# Mutations in an antibody Fv modelled against a DUF2922 protein

The target is a bacterial DUF2922 domain-containing protein.

Target sequence: MFMVIIKWKDGTSSSMNLSIQHAPANPTEEDFKDLLTMTKAVVDTALNDGSFPGRSKKDLDTIEIITTSAN

Starting Fv, numbered sequentially along each chain: VH: EVQLVESGGGLVQPGGSLRLSCAASGFTLILYHMHWVRQAPGKGLEWVAYIFPFLGRTSYADSVKGRFTISADTSKNTAYLQMNSLRAEDTAVYYCARSDIYLLPDDDDYLVTGFGYWGQGTLVTVSS VL: DIQMTQSPSSLSASVGDRVTITCRASQSISSELAWYQQKPGKAPKLLIYSATTLQSGVPSRFSGSRSGTDFTLTISSLQPEDFATYYCQQYDSVPYTFGQGTKVEIK

Predicted starting complex, target first:
């Protein structure tokens, strides 16, 4: 399961889930690039939807993709 | 809390082998670059190898190519350094370290960071 | 391989001094340069990455700058806990090479 960690310019962080449940069994360079592209699109949509109250794209420092244990 | 714990160091004769482990906790290592960095007694830092477990991509310093193999077991959340054909000049404290991949909000590219997290190190001594 | 030439190799300074350490890359590394602090018996600690970006939790008296292939680490007002060895490292291309280190000692 993939998650996104959003780091804000004020040093705080937020997180959100991605729709992708699992990595491919043998991921390729293209699969990694697709993951990055989709992650940017999902975060952009979430900022525009107000999923992070009081935040806009100008507050965004970096985006990180992580995996979590199954829950 | 992010932690890295190295193990497997010890005394070994020239030509011998050791396997170092880097157990990760507080994060899942698959989407991070995991590095080994060594430091000979009284000397500076030398980068040894990295792995990006998501792709299985690896790279090695010339001084260890063909002798050392970096690997990762994502089910155990652990990176390894298999060291074969050990030499006296391989004597060092071996650190594992993590560097991160960050996406930039308006960029087509991504940022790879410096090594933000380090283990405590494990000593390897190669001596007759 | 990219050579990282660090200077000086050592310096003596007093608490409150402004300290500058330089690092020169043998070829362009863009801004893919990190600075580390290391105290005896301890692992290195990341201070700065991307030449100028301060790592989270690092005091603001540390700063980095770049001019072409020349990079600097500046400590604006040296504190007692800043006596250590400092390393630069390029991570533009493998092998990711370190400078030879700069030992900062109490005067």
């Amino acid at each position: 399961m993939f998650m996104v960690i959003i780091k804000w310019k004020d040093g705080t962080s937020s997180s959100m889930n991605l729709s992708i449940q699992h990595a491919p069994a043998n991921p390729t360079e293209e699969d990694f690039k697709d993951l990055l592209t989709m992650t940017k699109a999902v975060v952009d949509t979430a900022l525009n939807d107000g999923s992070f109250p009081g935040r806009s794209k100008k507050d965004l420092d970096t985006i990180e993709i992580i995996t979590t244990s199954a829950n | 809390e992010v932690q890295l714990v190295e193990s497997g160091g010890g005394l070994v004769q020239p030509g011998g082998s050791l396997r170092l482990s880097c157990a990760a906790s507080g994060f899942t290592l698959i989407l991070y670059h995991m590095h080994w960095v060594r430091q000979a007694p009284g000397k500076g830092l030398e980068w040894v190898a990295y792995i990006f477990p998501f792709l299985g991509r690896t790279s090695y310093a010339d001084s260890v190519k063909g002798r050392f193999t970096i690997s990762a077991d994502t089910s155990k959340n652990t990176a390894y350094l298999q060291m074969n054909s050990l030499r006296a000049e391989d004597t060092a404290v071996y650190y594992c370290a993590r560097s991160d991949i960050y996406l930039l909000p308006d960029d087509d590219d991504y940022l790879v960071t410096g090594f933000g997290y380090w283990g405590q190190g494990t000593l390897v001594t190669v001596s007759s | 391989d990219i050579q990282m030439t660090q200077s000086p190799s050592s310096l003596s300074a007093s608490v409150g001094d402004r300290v500058t350490i330089t690092c020169r890359a043998s070829q362009s590394i863009s801004s893919e340069l990190a600075w580390y602090q290391q105290k005896p018996g301890k692992a290195p600690k990341l201070l700065i990455y991307s030449a100028t970006t301060l790592q989270s939790g690092v005091p603001s008296r540390f700063s980095g700058s770049r001019s072409g292939t020349d990079f600097t680490l500046t400590i604006s007002s040296l504190q007692p806990e800043d006596f250590a060895t400092y390393y630069c490292q390029q991570y533009d291309s493998v092998p990711y090479t370190f400078g030879q280190g700069t030992k900062v000692e109490i005067k």

All structures and binding effects described here are computed predictions, and none has been measured.

## 1. VH Phe52Tyr

Each mutant is compared with the parent, the best design so far, initially the starting Fv. VH Phe52, in CDR-H2, rests against Phe32 on a target helix. Tyrosine is predicted to diminish binding sharply. The mutant has no reliable docked position, but the added hydroxyl may fit poorly in this nonpolar contact.

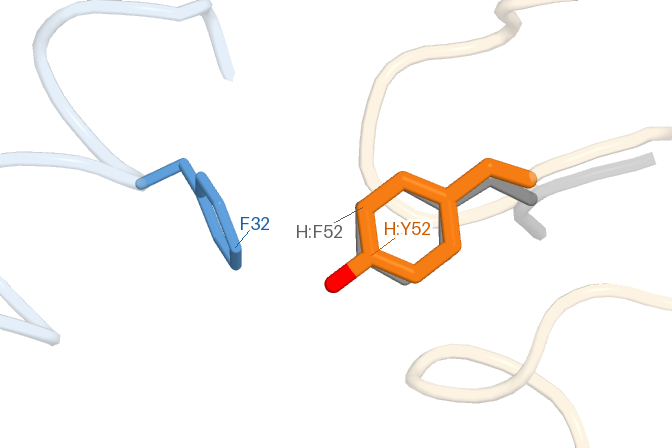
VH Phe52Tyr beside target Phe32, with the old side chain gray, the new one orange and target residues blue, as in all close-ups. Each close-up shows one of several predicted models, with close polar atoms joined by dashes; a bond that most other predictions lack is treated as absent in the text.

## 2. VH Tyr32His + Arg98Leu

In CDR-H1, VH Tyr32 lies against target strand residue Glu64 and hydrogen-bonds to it; VH Arg98, in CDR-H3, has no lasting target contact. Together the mutations are predicted to diminish binding. Neither new residue holds the target, and VH Leu31 shifts from target Ile66 toward Phe32 and Leu35. Either mutation could be responsible.

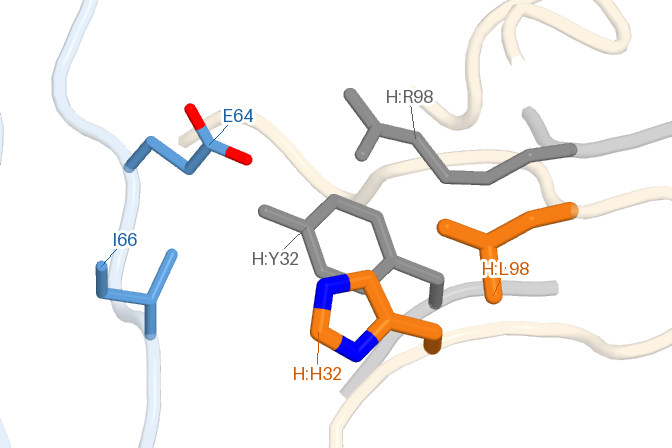
VH Tyr32His + Arg98Leu with target Glu64 and Ile66.

## 3. VH Tyr102Glu

VH Tyr102, in CDR-H3, lies across target strand residues Thr62 and Glu64. Glutamate here is predicted to diminish binding. Its placement is uncertain, though repulsion from target Glu64 is a likely cause.

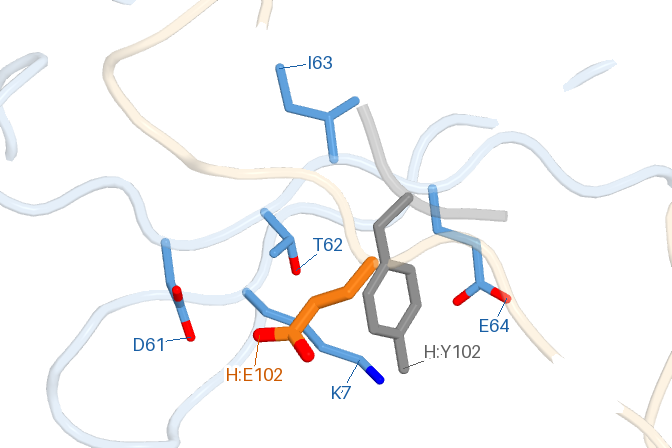
VH Tyr102Glu, overlaid on the parent's pose, with target Lys7 and Asp61 through Glu64.

## 4. VH Tyr32Phe

This mutation removes the hydroxyl from VH Tyr32, which hydrogen-bonds to target Glu64. Predicted binding is essentially unchanged, and the parent is retained. The ring still meets target Glu64 and also reaches Ile66, suggesting that the hydrogen bond is dispensable.

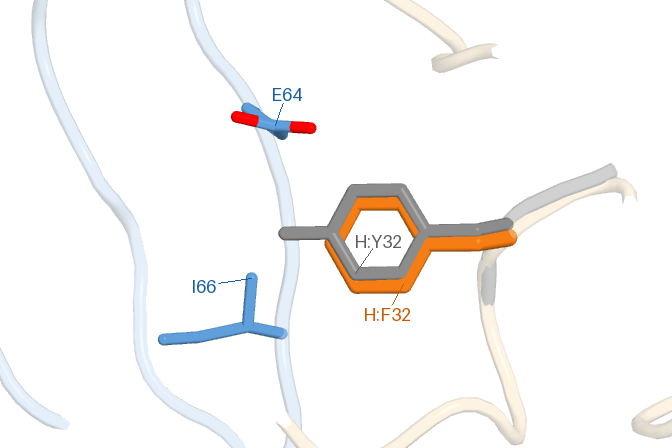
VH Tyr32Phe with target Glu64 and Ile66.

## 5. VH Ile30Lys + Phe54Asp

VH Ile30, in CDR-H1, touches target Thr67, while VH Phe54, in CDR-H2, sits among target Phe2, Pro27 and Phe32. The pair is predicted to diminish binding greatly, and no dependable complex emerges. Charges probably suit these largely nonpolar contacts poorly, although the two effects cannot be separated.

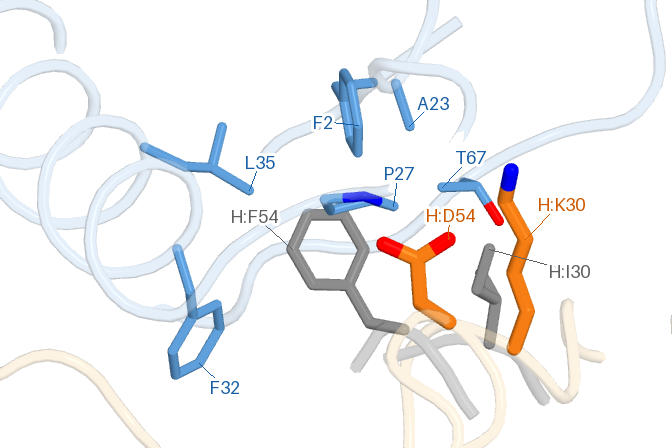
VH Ile30Lys + Phe54Asp, overlaid on the parent's pose, with target Phe2, Ala23, Pro27, Phe32, Leu35 and Thr67.

## 6. VH Tyr32Leu + Ile101Leu

VH Tyr32 contacts target Glu64, and VH Ile101, in CDR-H3, leans on target Phe32. The two leucines leave predicted binding about level and are not kept. VH Leu101 preserves the Phe32 contact, whereas VH Leu32 has no steady partner. The Tyr32 contact appears expendable, though shifts at VH Thr28 and Leu31 may compensate.

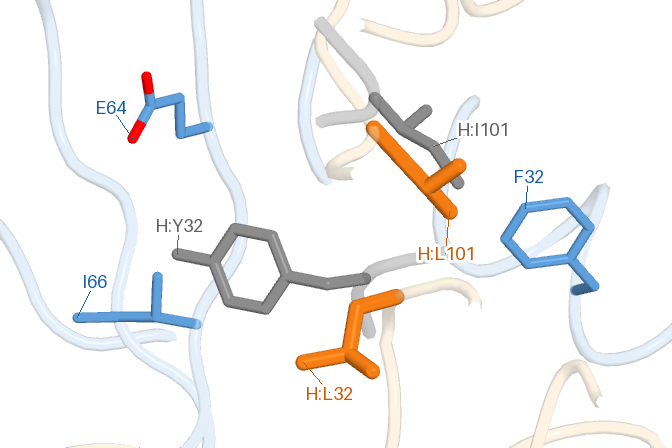
VH Tyr32Leu + Ile101Leu with target Phe32, Glu64 and Ile66.

## 7. VH Tyr32Trp

Tryptophan replaces VH Tyr32 beside target Glu64. This mutation is predicted to diminish binding severely, and the Fv cannot be placed with confidence. Since phenylalanine and leucine are accommodated, the larger indole may crowd the target strand or neighbouring binder residues.

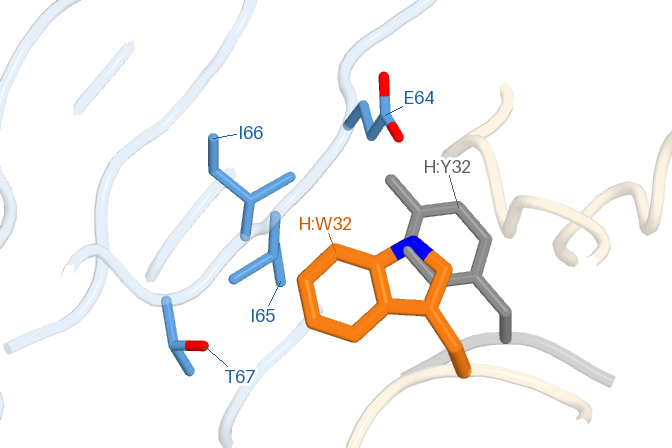
VH Tyr32Trp with target Glu64 through Thr67.

## 8. VH Leu103His + Leu104Asp

VH Leu103 nestles between the target's helix (Leu36, Thr39, Lys40) and strand (Ile63, Ile65), forming a backbone hydrogen bond with Ile63. VH Leu104 only grazes target Lys40 and Thr62. The double mutation is predicted to diminish binding markedly. Docking is unresolved; histidine may be too polar for the groove, but aspartate near the acidic strand could also contribute.

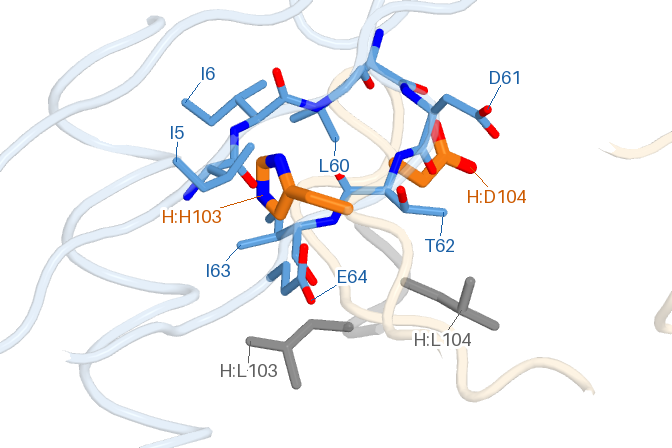
VH Leu103His + Leu104Asp, overlaid on the parent's pose, with target Ile5 through Lys7 and Leu60 through Glu64.

## 9. VH Phe54Glu

VH Phe54, which contacts target Phe2, Pro27 and Phe32, now changes alone. Glutamate is predicted to diminish binding substantially. No trustworthy pose results, plausibly because a carboxylate cannot replace a ring in this hydrophobic patch, which would also fit mutant 5.

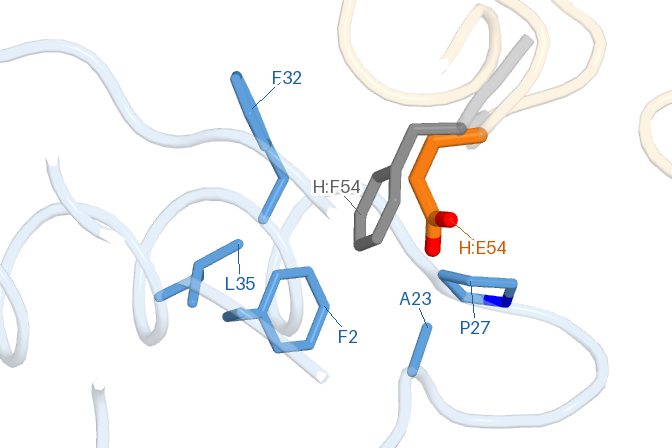
VH Phe54Glu, overlaid on the parent's pose, with target Phe2, Ala23, Pro27, Phe32 and Leu35.

## 10. VH Leu104Phe

VH Leu104 makes only glancing contact with target Lys40 and Thr62. Enlarging it to phenylalanine is predicted to diminish binding. The resulting pose is uncertain, and the parent's sparse contacts do not explain the loss.

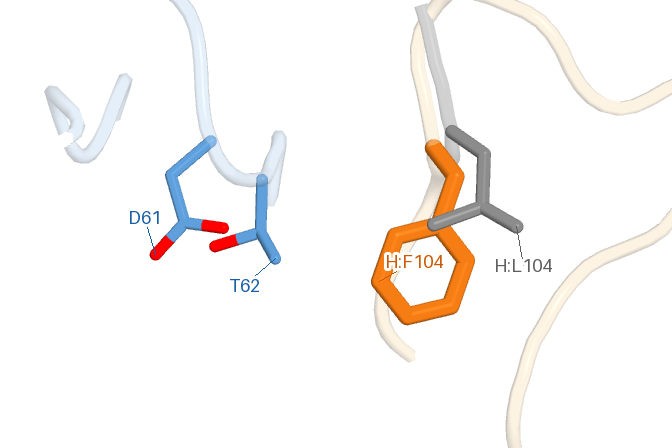
VH Leu104Phe with target Asp61 and Thr62.

## 11. VH Tyr102Lys

Lysine replaces the VH Tyr102 ring lying over target Thr62 and Glu64. The mutation is predicted to boost binding, and this mutant becomes the parent. VH Lys102 keeps both contacts and adds a salt bridge to Glu64, which loses its hydrogen bond to VH Tyr32. Charge complementarity probably explains both this gain and the loss with glutamate.

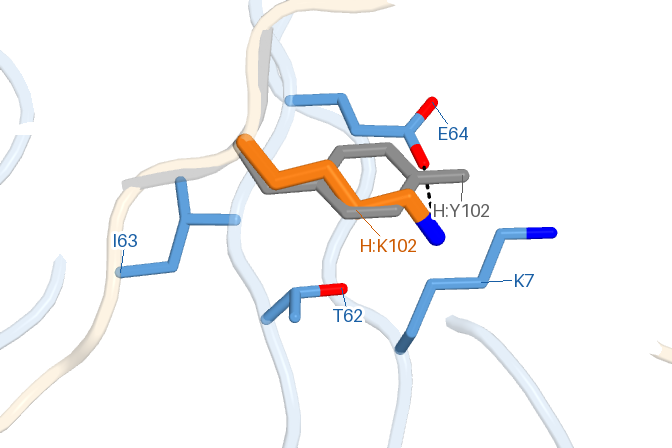
VH Tyr102Lys with target Lys7, Thr62, Ile63 and Glu64.

## 12. VH Lys102His

VH Lys102 touches target Thr62 and pairs with Glu64. Histidine in its place is predicted to diminish binding strongly. It still touches both residues, but a hydrogen bond replaces the salt bridge, and VH Thr28 loses its bond to the target Thr67 backbone. A mostly neutral imidazole seems a poor substitute for a full positive charge.

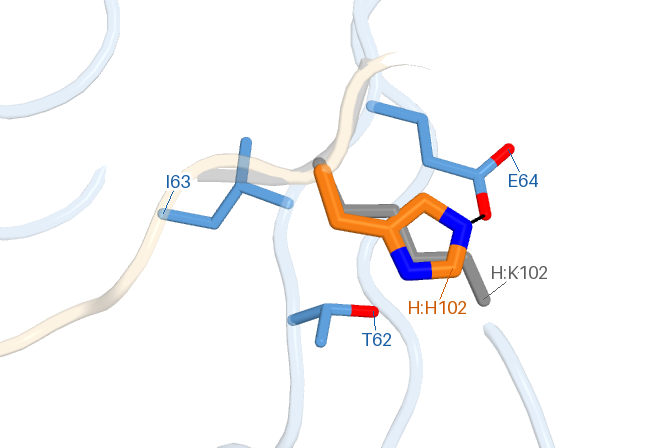
VH Lys102His with target Thr62, Ile63 and Glu64.

## 13. VH Leu29Asn + Leu55Tyr

VH Leu29, in CDR-H1, has no persistent target contact; VH Leu55, in CDR-H2, covers target Pro27, Thr28, Glu29 and Phe32. The combination is predicted to boost binding and is carried forward.

VH Tyr55 keeps these contacts except Pro27, and VH Asn29 brushes target Glu64 through Ile66. CDR-H1 rearranges: VH Thr28 meets target Ile66 and pairs backbone to backbone with Thr67, while VH Ile30 takes over target Phe2 from VH Leu31. Better strand pairing may help, but neither mutation can be credited alone.

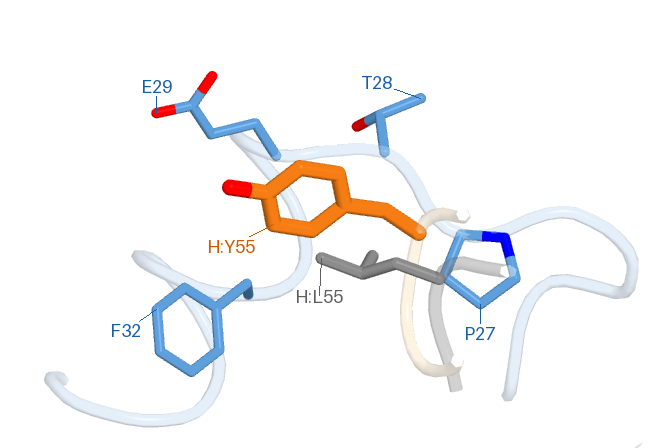
VH Leu55Tyr with target Pro27, Thr28, Glu29 and Phe32.

## 14. VH Ile101Gly

VH Ile101 abuts target Phe32. Removing its side chain is predicted to diminish binding. That contact disappears, as does the backbone hydrogen bond from VH Asp109 to target Lys40. Glycine probably both uncovers Phe32 and loosens CDR-H3, whereas leucine preserves the contact in mutant 6.

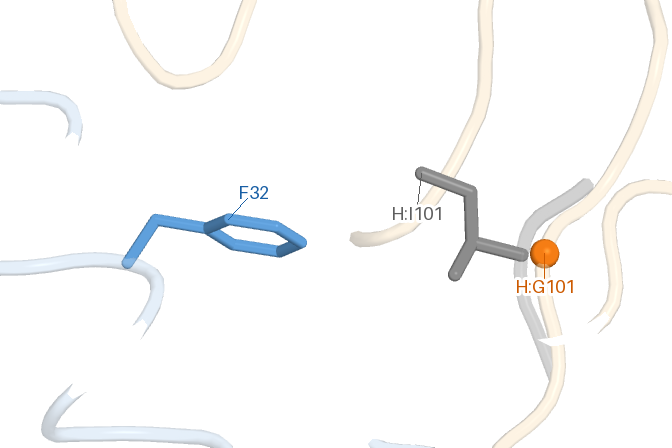
VH Ile101Gly with target Phe32.

## 15. VH Phe54Trp + Lys102Asn

In the current parent, VH Phe54 touches target Pro27, Asp31, Phe32 and Leu35, and VH Lys102 forms the salt bridge to Glu64. Changing both is predicted to diminish binding steeply. VH Trp54 extends to target Ala23 and Pro24, but VH Asn102 retains only Thr62. The missing salt bridge is a likely cause, as in mutant 12, leaving tryptophan's own effect unknown.

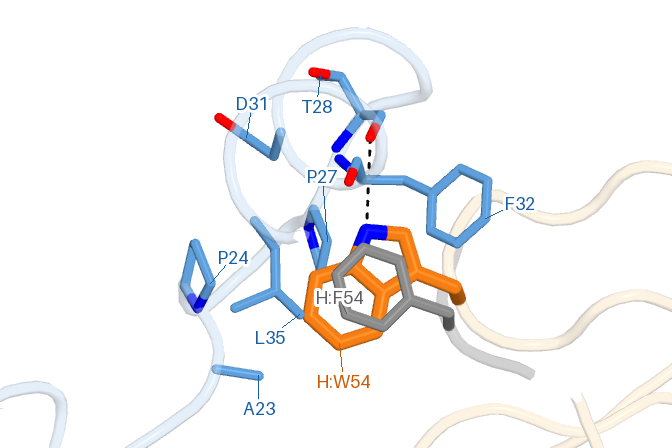
VH Phe54Trp with target Ala23, Pro24, Pro27, Thr28, Asp31, Phe32 and Leu35.

## 16. VH Leu103Ile

VH Leu103 now contacts target Leu36, Thr39, Lys40 and Ile63, with a backbone hydrogen bond to Ile63. Isoleucine is predicted to boost binding and is kept. It preserves these interactions and regains target Ile65, although VH Pro105 loses a backbone hydrogen bond to target Lys57. Its β-branched shape may better fill the groove and favor strand pairing.

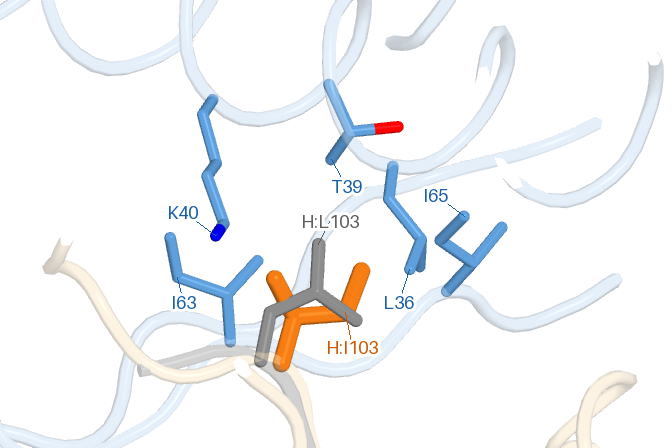
VH Leu103Ile with target Leu36, Thr39, Lys40, Ile63 and Ile65.

## The final design and what the target favors

Mutant 16 is the best design overall, carrying VH Leu29Asn + Leu55Tyr + Tyr102Lys + Leu103Ile. Its interface is confidently modelled, and it is predicted to bind far more strongly than the starting Fv.

Final Fv: VH: EVQLVESGGGLVQPGGSLRLSCAASGFTNILYHMHWVRQAPGKGLEWVAYIFPFYGRTSYADSVKGRFTISADTSKNTAYLQMNSLRAEDTAVYYCARSDIKILPDDDDYLVTGFGYWGQGTLVTVSS VL: DIQMTQSPSSLSASVGDRVTITCRASQSISSELAWYQQKPGKAPKLLIYSATTLQSGVPSRFSGSRSGTDFTLTISSLQPEDFATYYCQQYDSVPYTFGQGTKVEIK

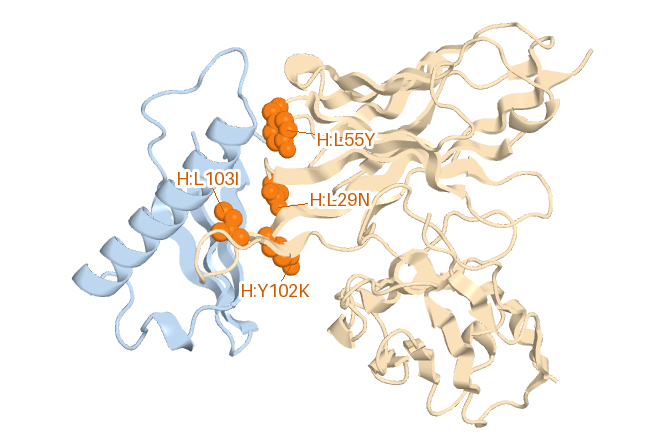
The final complex, with the target pale blue, the binder pale orange and side chains that differ from the start as orange spheres.

The predictions favor hydrophobic cover for target Phe32 and its surroundings, supplied by VH Leu31, Phe52, Phe54, Tyr55, Ile101 and Tyr110. The groove between target helix and strand suits an aliphatic residue at VH 103, preferably isoleucine. Target Glu64 favors a positive partner at VH 102, where lysine leads the residues tried.

Backbone pairing with the target strand completes the modelled site: VH Ile103 with Ile63, VH Ile30 with Ile65 and VH Thr28 with Thr67. The CDR-H3 backbone also hydrogen-bonds to target Lys40, while VL makes no steady contact. VH Asn29 and Tyr55 are supported only as a pair, and VH 32 tolerates phenylalanine in place of tyrosine.

The predictions argue against acidic residues at VH 54 or 102, giving up the VH 102 salt bridge, a hydroxyl at VH 52, glycine at VH 101, and extra bulk at VH 32 or 104.